Engineer: The target is a KTSC domain-containing protein from an unclassified Pseudomonas, and the binder is an antibody Fv.

Target sequence: MQRYKNLSGESGVIAFEIREGAILIEFHDQSLYLYNTEKPGTAALAQLQKLANAGQGLNSYITRHIGKNYFDKIR

Starting design: VH: EVQLVQSGAEVKKPGESLKISCQAFGYTFSSHSIEWIRQMPGQGLEWIGLIEPGSSVTNYNENFKGQATLSADKSSSTAYLQWSSLKASDTAMYFCAREIFIGPFRSALAYWGQGTMVTVSS VL: DVVMTQTPLSLPVTPGEPASISCTSGQSLLDSDGNTYLHWYLQKPGQSPKLLIYKVSNRASGVPDRFSGSGSGTDFTLKISRVEAEDVGVYFCSQLKQRLATFGQGTKLEIK

How does this design sit?

Analyst: Every structure and binding outcome here is computed, and none is measured. Numbering runs sequentially along each chain, and binder residues are marked VH or VL.

The Fv sits across the target's helical stretch from N59 to I66. Target R64 forms salt bridges with VH E35 and VH E99, while VH L50 and VL L96 pack against it. From CDR-H3, VH F101 lies on target S11, N59 and S60, and VH F105 on Y33, I62, G67, K68 and Y70. Salt bridges also join VH R98 to target E10 and VL D31 to target K68. This design is our first reference.

Engineer: What happens with VH S55Y, G103D and F105N, plus VL Q98T?

Analyst: The candidate ranks far lower. VH N105 keeps only target G67 and K68 of the five residues the phenylalanine covers. In CDR-H2, VH Y55 trades target Q47 and Y61 for L51. VH D103 only grazes target T63, and VL T98 leaves target R64. Losing the aromatic ring is a plausible cause, but four simultaneous swaps cannot be separated.

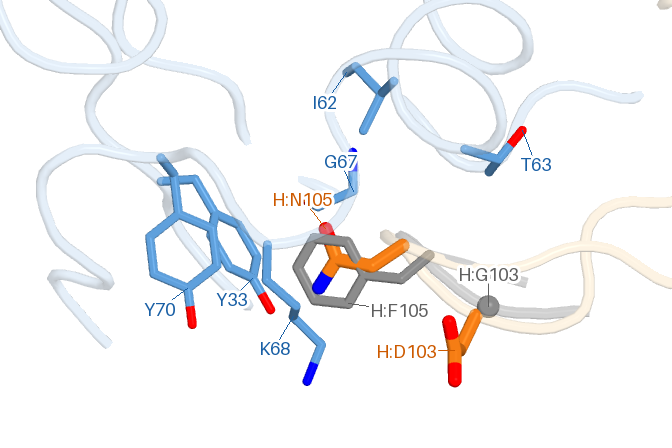
VH F105N and G103D near target Y33, I62, T63, G67, K68 and Y70, with old side chains gray, new ones orange and target residues blue. These views use one predicted model apiece and draw its polar contacts as dashes; a bond that most other predictions lack is treated as absent in the text.

Engineer: And VL S32F alone, in CDR-L1?

Analyst: It is predicted to bind more weakly. The serine hydrogen-bonds to target K68, whereas phenylalanine can only pack against it, and the salt bridge from VH E99 to target R64 also goes. The lysine seems to prefer a polar partner here.

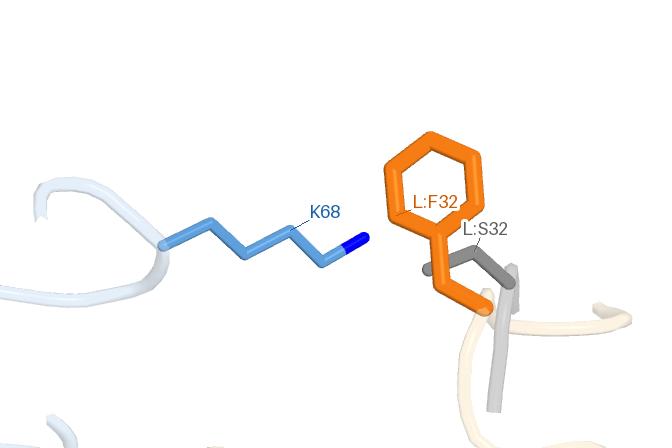
VL S32F beside target K68.

Engineer: What about VH L50I?

Analyst: That is expected to hurt. Both side chains pack on target R64, but VH V57 loses target Y61, and VH N59 loses its hydrogen bond to the R64 backbone. Isoleucine branches closer to the backbone, which may disturb its CDR-H2 neighbors.

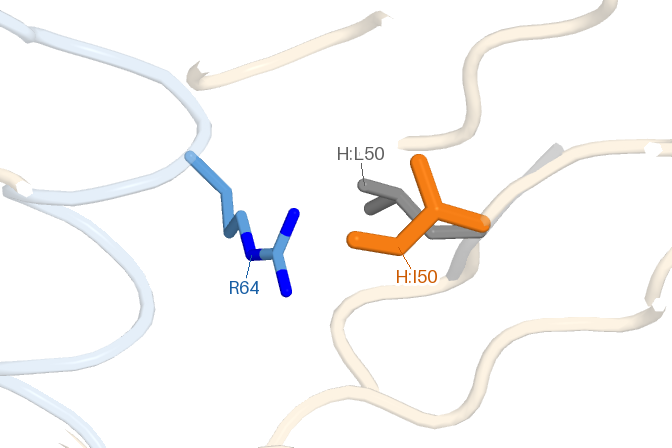
VH L50I beside target R64.

Engineer: How does VH E52I fare, in the same loop?

Analyst: It ranks higher and becomes the reference. The glutamate packs on target S60 without a salt bridge, while isoleucine reaches both S60 and R64. A nonpolar group probably suits this spot better than an unpaired charge. VH E99 and VH F101 also gain contacts with target T63, although VH E99 gives up its salt bridge to R64 and VH S33 loses one hydrogen bond to S60.

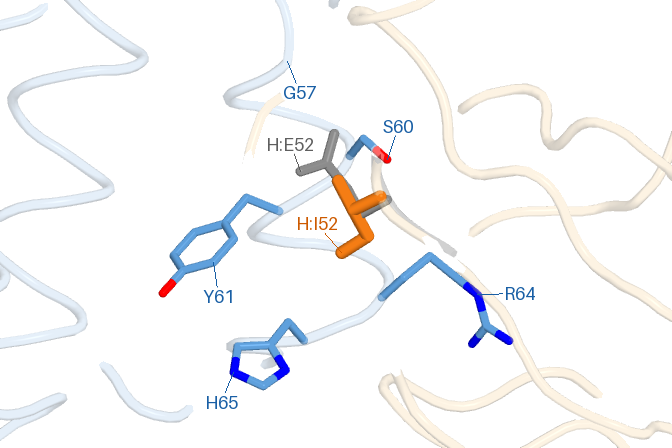
VH E52I with target G57, S60, Y61, R64 and H65.

Engineer: With VH I52 in place, what do VH H32F, V57A, F101A and F105W do?

Analyst: They are predicted to be severely damaging. No reliable pose emerges, so the new contacts are unknown. In the reference, VH H32 touches target E10, VH V57 touches Y61 and H65, and both phenylalanines cover broad patches. Shrinking two side chains while enlarging two others may spoil the fit, but no single swap can be blamed.

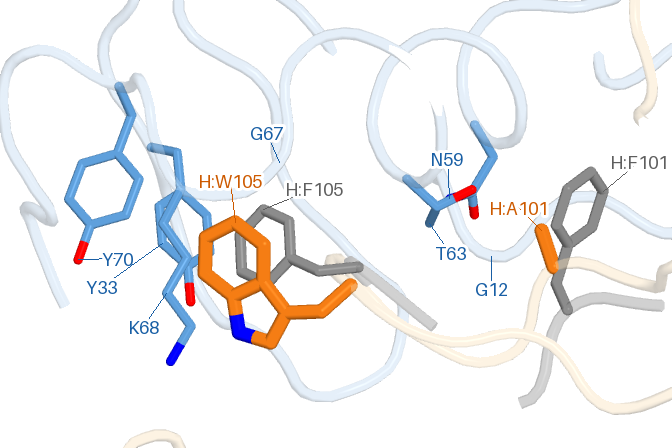
VH F105W and F101A with target G12, Y33, N59, T63, G67, K68 and Y70.

Engineer: What does VH S107Y do in CDR-H3?

Analyst: It is predicted to diminish binding sharply. The serine hydrogen-bonds to target T63. Tyrosine instead packs on T63 and R64 and hydrogen-bonds to R64, but VH E99 loses contacts with target S60 and T63, and VH F101 loses S11. The ring seems to gain its contacts by displacing its neighbors.

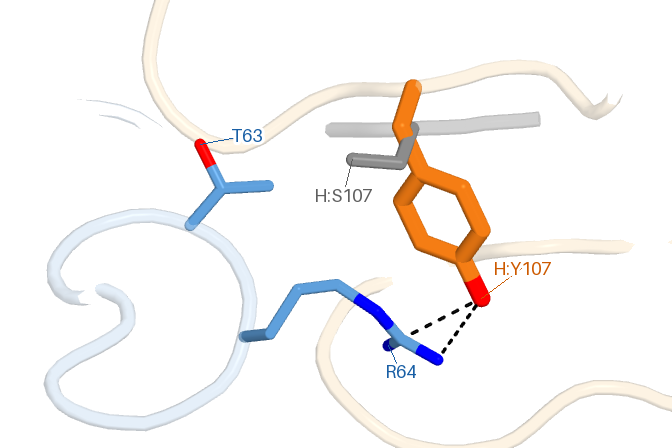
VH S107Y beside target T63 and R64.

Engineer: And VH R98G, at the base of that loop?

Analyst: This candidate ranks much lower. The salt bridge to target E10 vanishes, and glycine makes no lasting contact. VH I52 also comes off target R64. The charge pair likely matters, and glycine may loosen the loop as well.

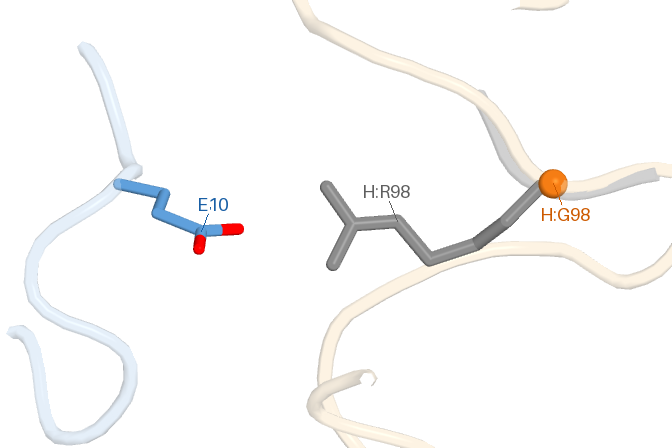
VH R98G beside target E10.

Engineer: Suppose VH H32Y comes with VL R99Y?

Analyst: Predicted binding is far weaker. In CDR-H1, VH Y32 keeps the packing on target E10, adds a hydrogen bond to it and reaches S8. In CDR-L3, VL R99 packs on and hydrogen-bonds to target H65, whereas the tyrosine has only a backbone hydrogen bond to R64. VL Q98 loses R64 too. Those losses may contribute, but neither swap is isolated.

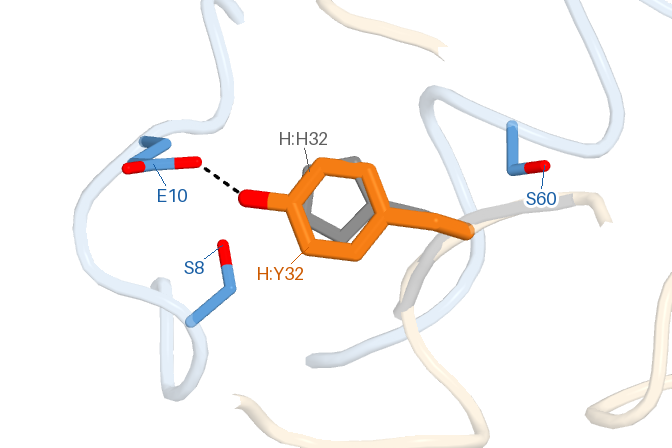
VH H32Y with target S8, E10 and S60.

Engineer: How about VH S31I, L50I, S55N and R106L?

Analyst: The set is expected to hurt badly, and it yields no dependable pose. In the reference, VH S31 skims target S8, Q56, G57 and S60, VH L50 packs on R64, VH S55 rests on Y61, and VH R106 is near K68. VH L50I is already unfavorable alone, but the contacts cannot explain a drop this large.

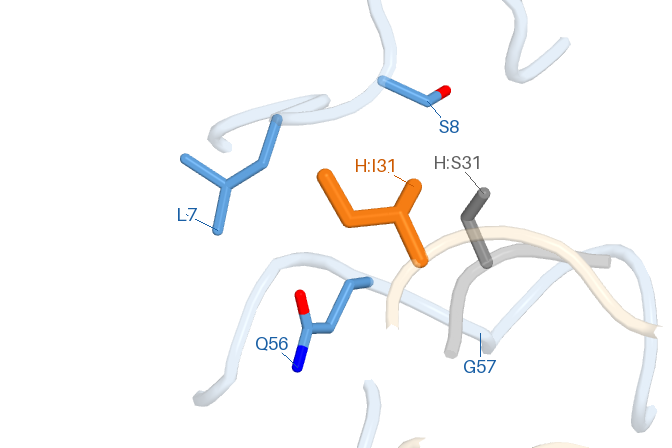
VH S31I with target L7, S8, Q56 and G57.

Engineer: What comes of VH T28S with VH R98D?

Analyst: The pair ranks far below the reference. VH S28 stays on target S8 and adds a hydrogen bond to Q56. VH D98, however, has no stable contact, and VH H32 also loses target E10. An acid replacing the partner of a glutamate is the likely problem, in keeping with the glycine result.

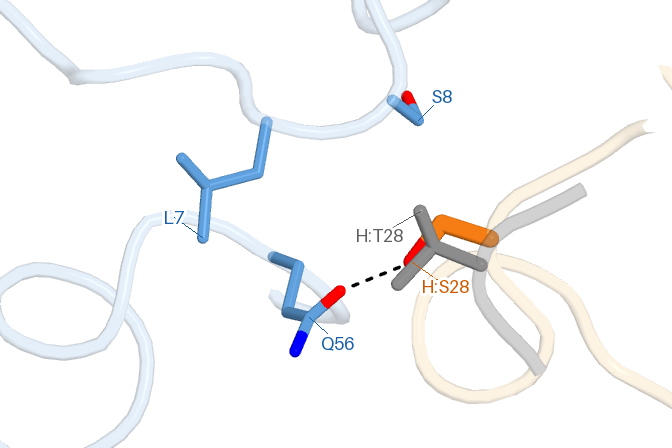
VH T28S with target L7, S8 and Q56.

Engineer: And VH S55Q together with VH R106Q?

Analyst: They are predicted to boost binding, and both enter the reference. VH Q55 keeps target Y61, adds L51 and hydrogen-bonds to the G57 backbone. VH Q106 only brushes target T63, but it removes a positive charge from beside target K68. Either the added contacts or reduced repulsion could be responsible. The gain comes despite VH S107 losing its hydrogen bond to T63.

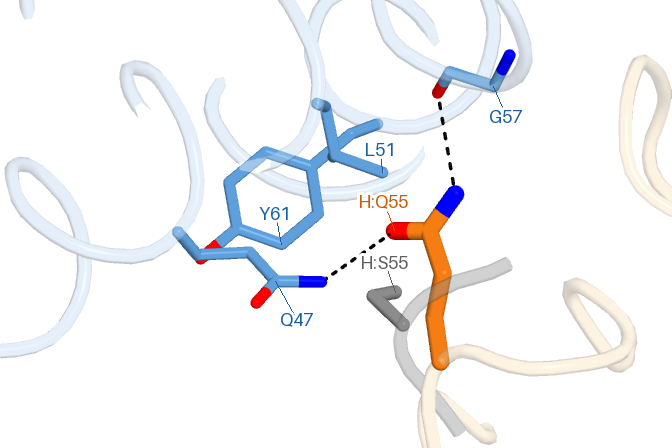
VH S55Q with target Q47, L51, G57 and Y61.

Engineer: From there, what about VH Q55S, V57Y and P104N, plus VL R99Y?

Analyst: This candidate is predicted to bind more tightly and takes over as the reference. VH N104 keeps the proline's packing on target F27 and adds hydrogen bonds to target D29 and S31, which proline's ring cannot make. VH Y57 gives up target Y61 but hydrogen-bonds to H65, and VH I52 picks up Y61. The restored VH S55 touches only Y61, and VL Y99 makes little contact.

The new hydrogen bonds plausibly help, though the credit is shared. Evidently VH Q55 is dispensable here, and VL R99Y can belong to either a higher- or a lower-ranking design.

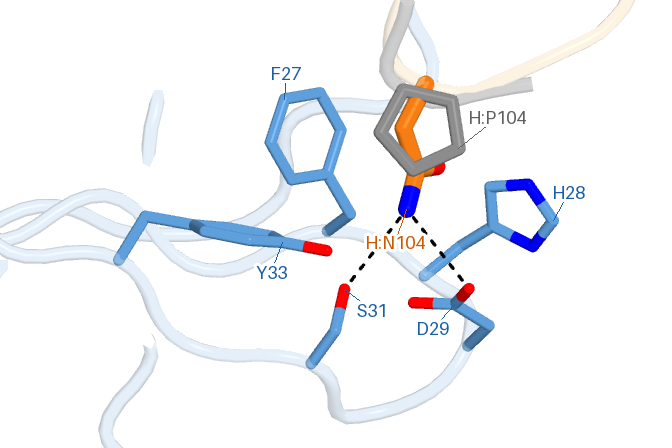
VH P104N with target F27, H28, D29, S31 and Y33.

Engineer: What follows from VH H32R and E99D with VL L96D and Q98D?

Analyst: The ranking falls steeply. VL D96 turns packing on target R64 into a salt bridge, but VL D98 has no steady contact. The shorter VH D99 keeps only a hydrogen bond to target S60, losing T63 and R64. VH R32 leaves target E10 for N59 and S60, and VH F101 loses E10 and S11. One new charge pair apparently cannot offset so much rearrangement.

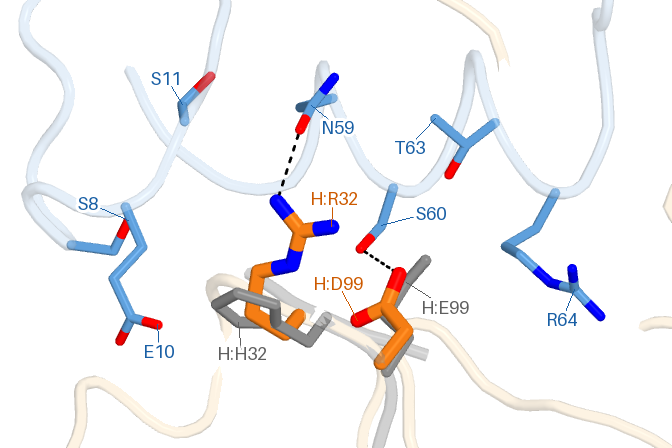
VH H32R and E99D with target S8, E10, S11, N59, S60, T63 and R64.

Engineer: And VH S31A with VH Y57S?

Analyst: That ranks lower. VH A31 skims the same target residues as the serine. VH S57 packs on target Y61 and H65 but lacks the tyrosine's hydrogen bond to H65, and VH H32 loses its hydrogen bond to E10. This suggests the tyrosine is useful, without isolating it.

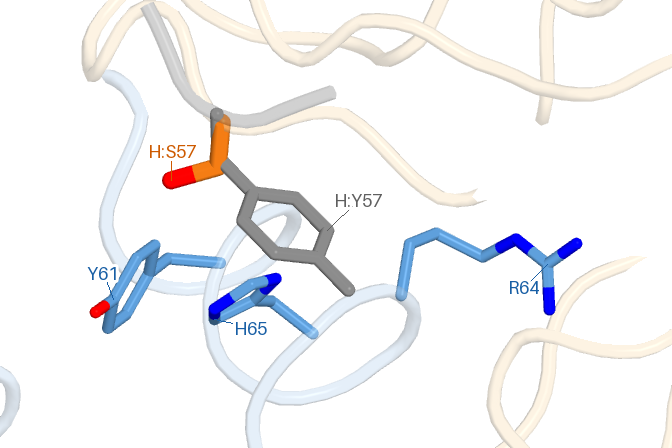
VH Y57S with target Y61, R64 and H65.

Engineer: How do VH H32K and VH N104V compare?

Analyst: Together they are predicted to be very damaging. VH K32 replaces a hydrogen bond to target E10 with a salt bridge. VH V104 still packs on target F27 but cannot hydrogen-bond to target D29 and S31, and VH F105 slips off F27. Losing those polar contacts may be costly, though the lysine could contribute too.

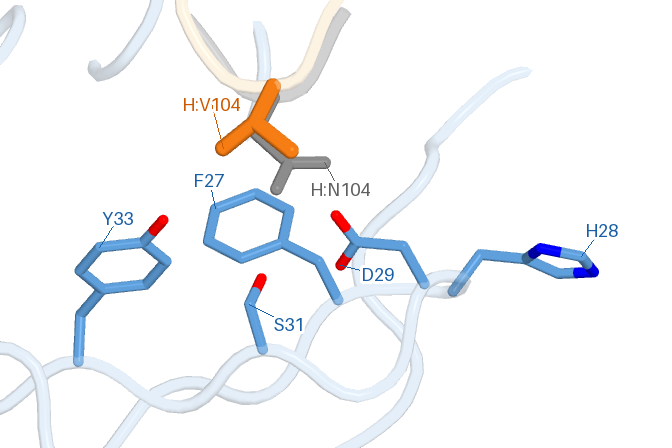
VH N104V with target F27, H28, D29, S31 and Y33.

Engineer: What about VH S33T and VH F101L?

Analyst: Binding is expected to weaken greatly. The phenylalanine spans target E10, S11, N59, S60 and T63, whereas leucine touches only N59. VH T33 trades a backbone hydrogen bond to S60 for packing on R64, and VH E99 loses its hydrogen bond to T63. Leucine seems too small for this patch, although the threonine may share the blame.

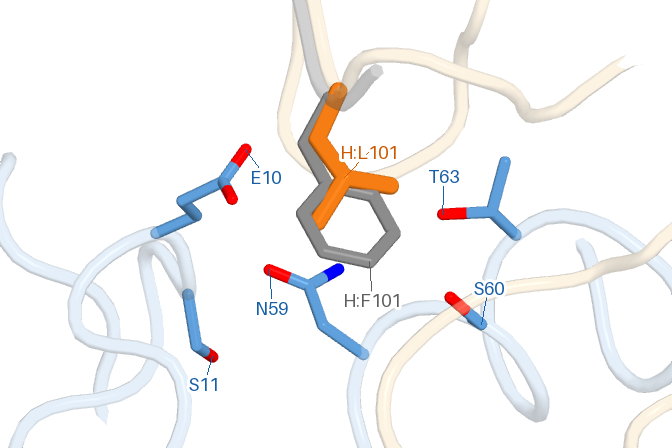
VH F101L with target E10, S11, N59, S60 and T63.

Engineer: Which design is best overall?

Analyst: The current reference, which ranks far higher than the start and has a confidently predicted interface. It carries VH E52I, V57Y, P104N and R106Q and VL R99Y, with VH position 55 back to serine.

Final design: VH: EVQLVQSGAEVKKPGESLKISCQAFGYTFSSHSIEWIRQMPGQGLEWIGLIIPGSSYTNYNENFKGQATLSADKSSSTAYLQWSSLKASDTAMYFCAREIFIGNFQSALAYWGQGTMVTVSS VL: DVVMTQTPLSLPVTPGEPASISCTSGQSLLDSDGNTYLHWYLQKPGQSPKLLIYKVSNRASGVPDRFSGSGSGTDFTLKISRVEAEDVGVYFCSQLKQYLATFGQGTKLEIK

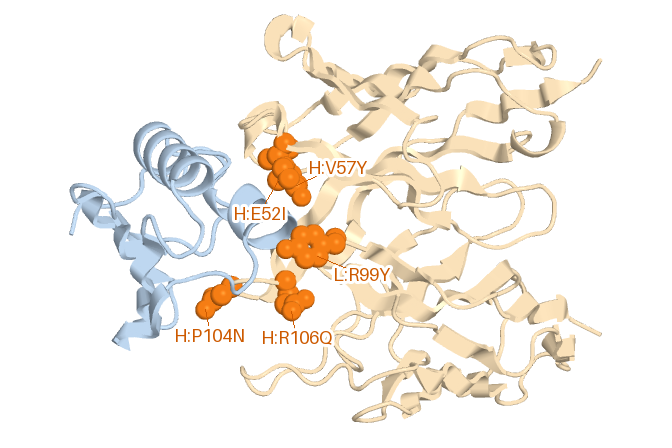
The whole final complex, with the target pale blue, the binder pale orange and side chains that differ from the start as orange spheres.

Engineer: So what does this target want from a binder?

Analyst: The predictions favor nonpolar packing around target R64 from VH L50, VH I52 and VL L96, with VH E35 supplying a salt bridge and VH E99 reaching S60 and T63. Target E10 suits a positive partner at VH R98. Target K68 suits acidic VL D31 and polar VL S32, and perhaps a neutral residue at VH 106.

With evidence only from combined swaps, they also favor phenylalanines at VH 101 and 105 for broad packing, histidine at VH 32, and hydrogen bonds from VH N104 to target D29 and S31 and from VH Y57 to target H65.

They disfavor bulky rings at VH 107 and VL 32, isoleucine at VH 50, and removing or reversing the charge at VH 98. They also argue against accepting a new salt bridge or hydrogen bond at the expense of contacts already in place.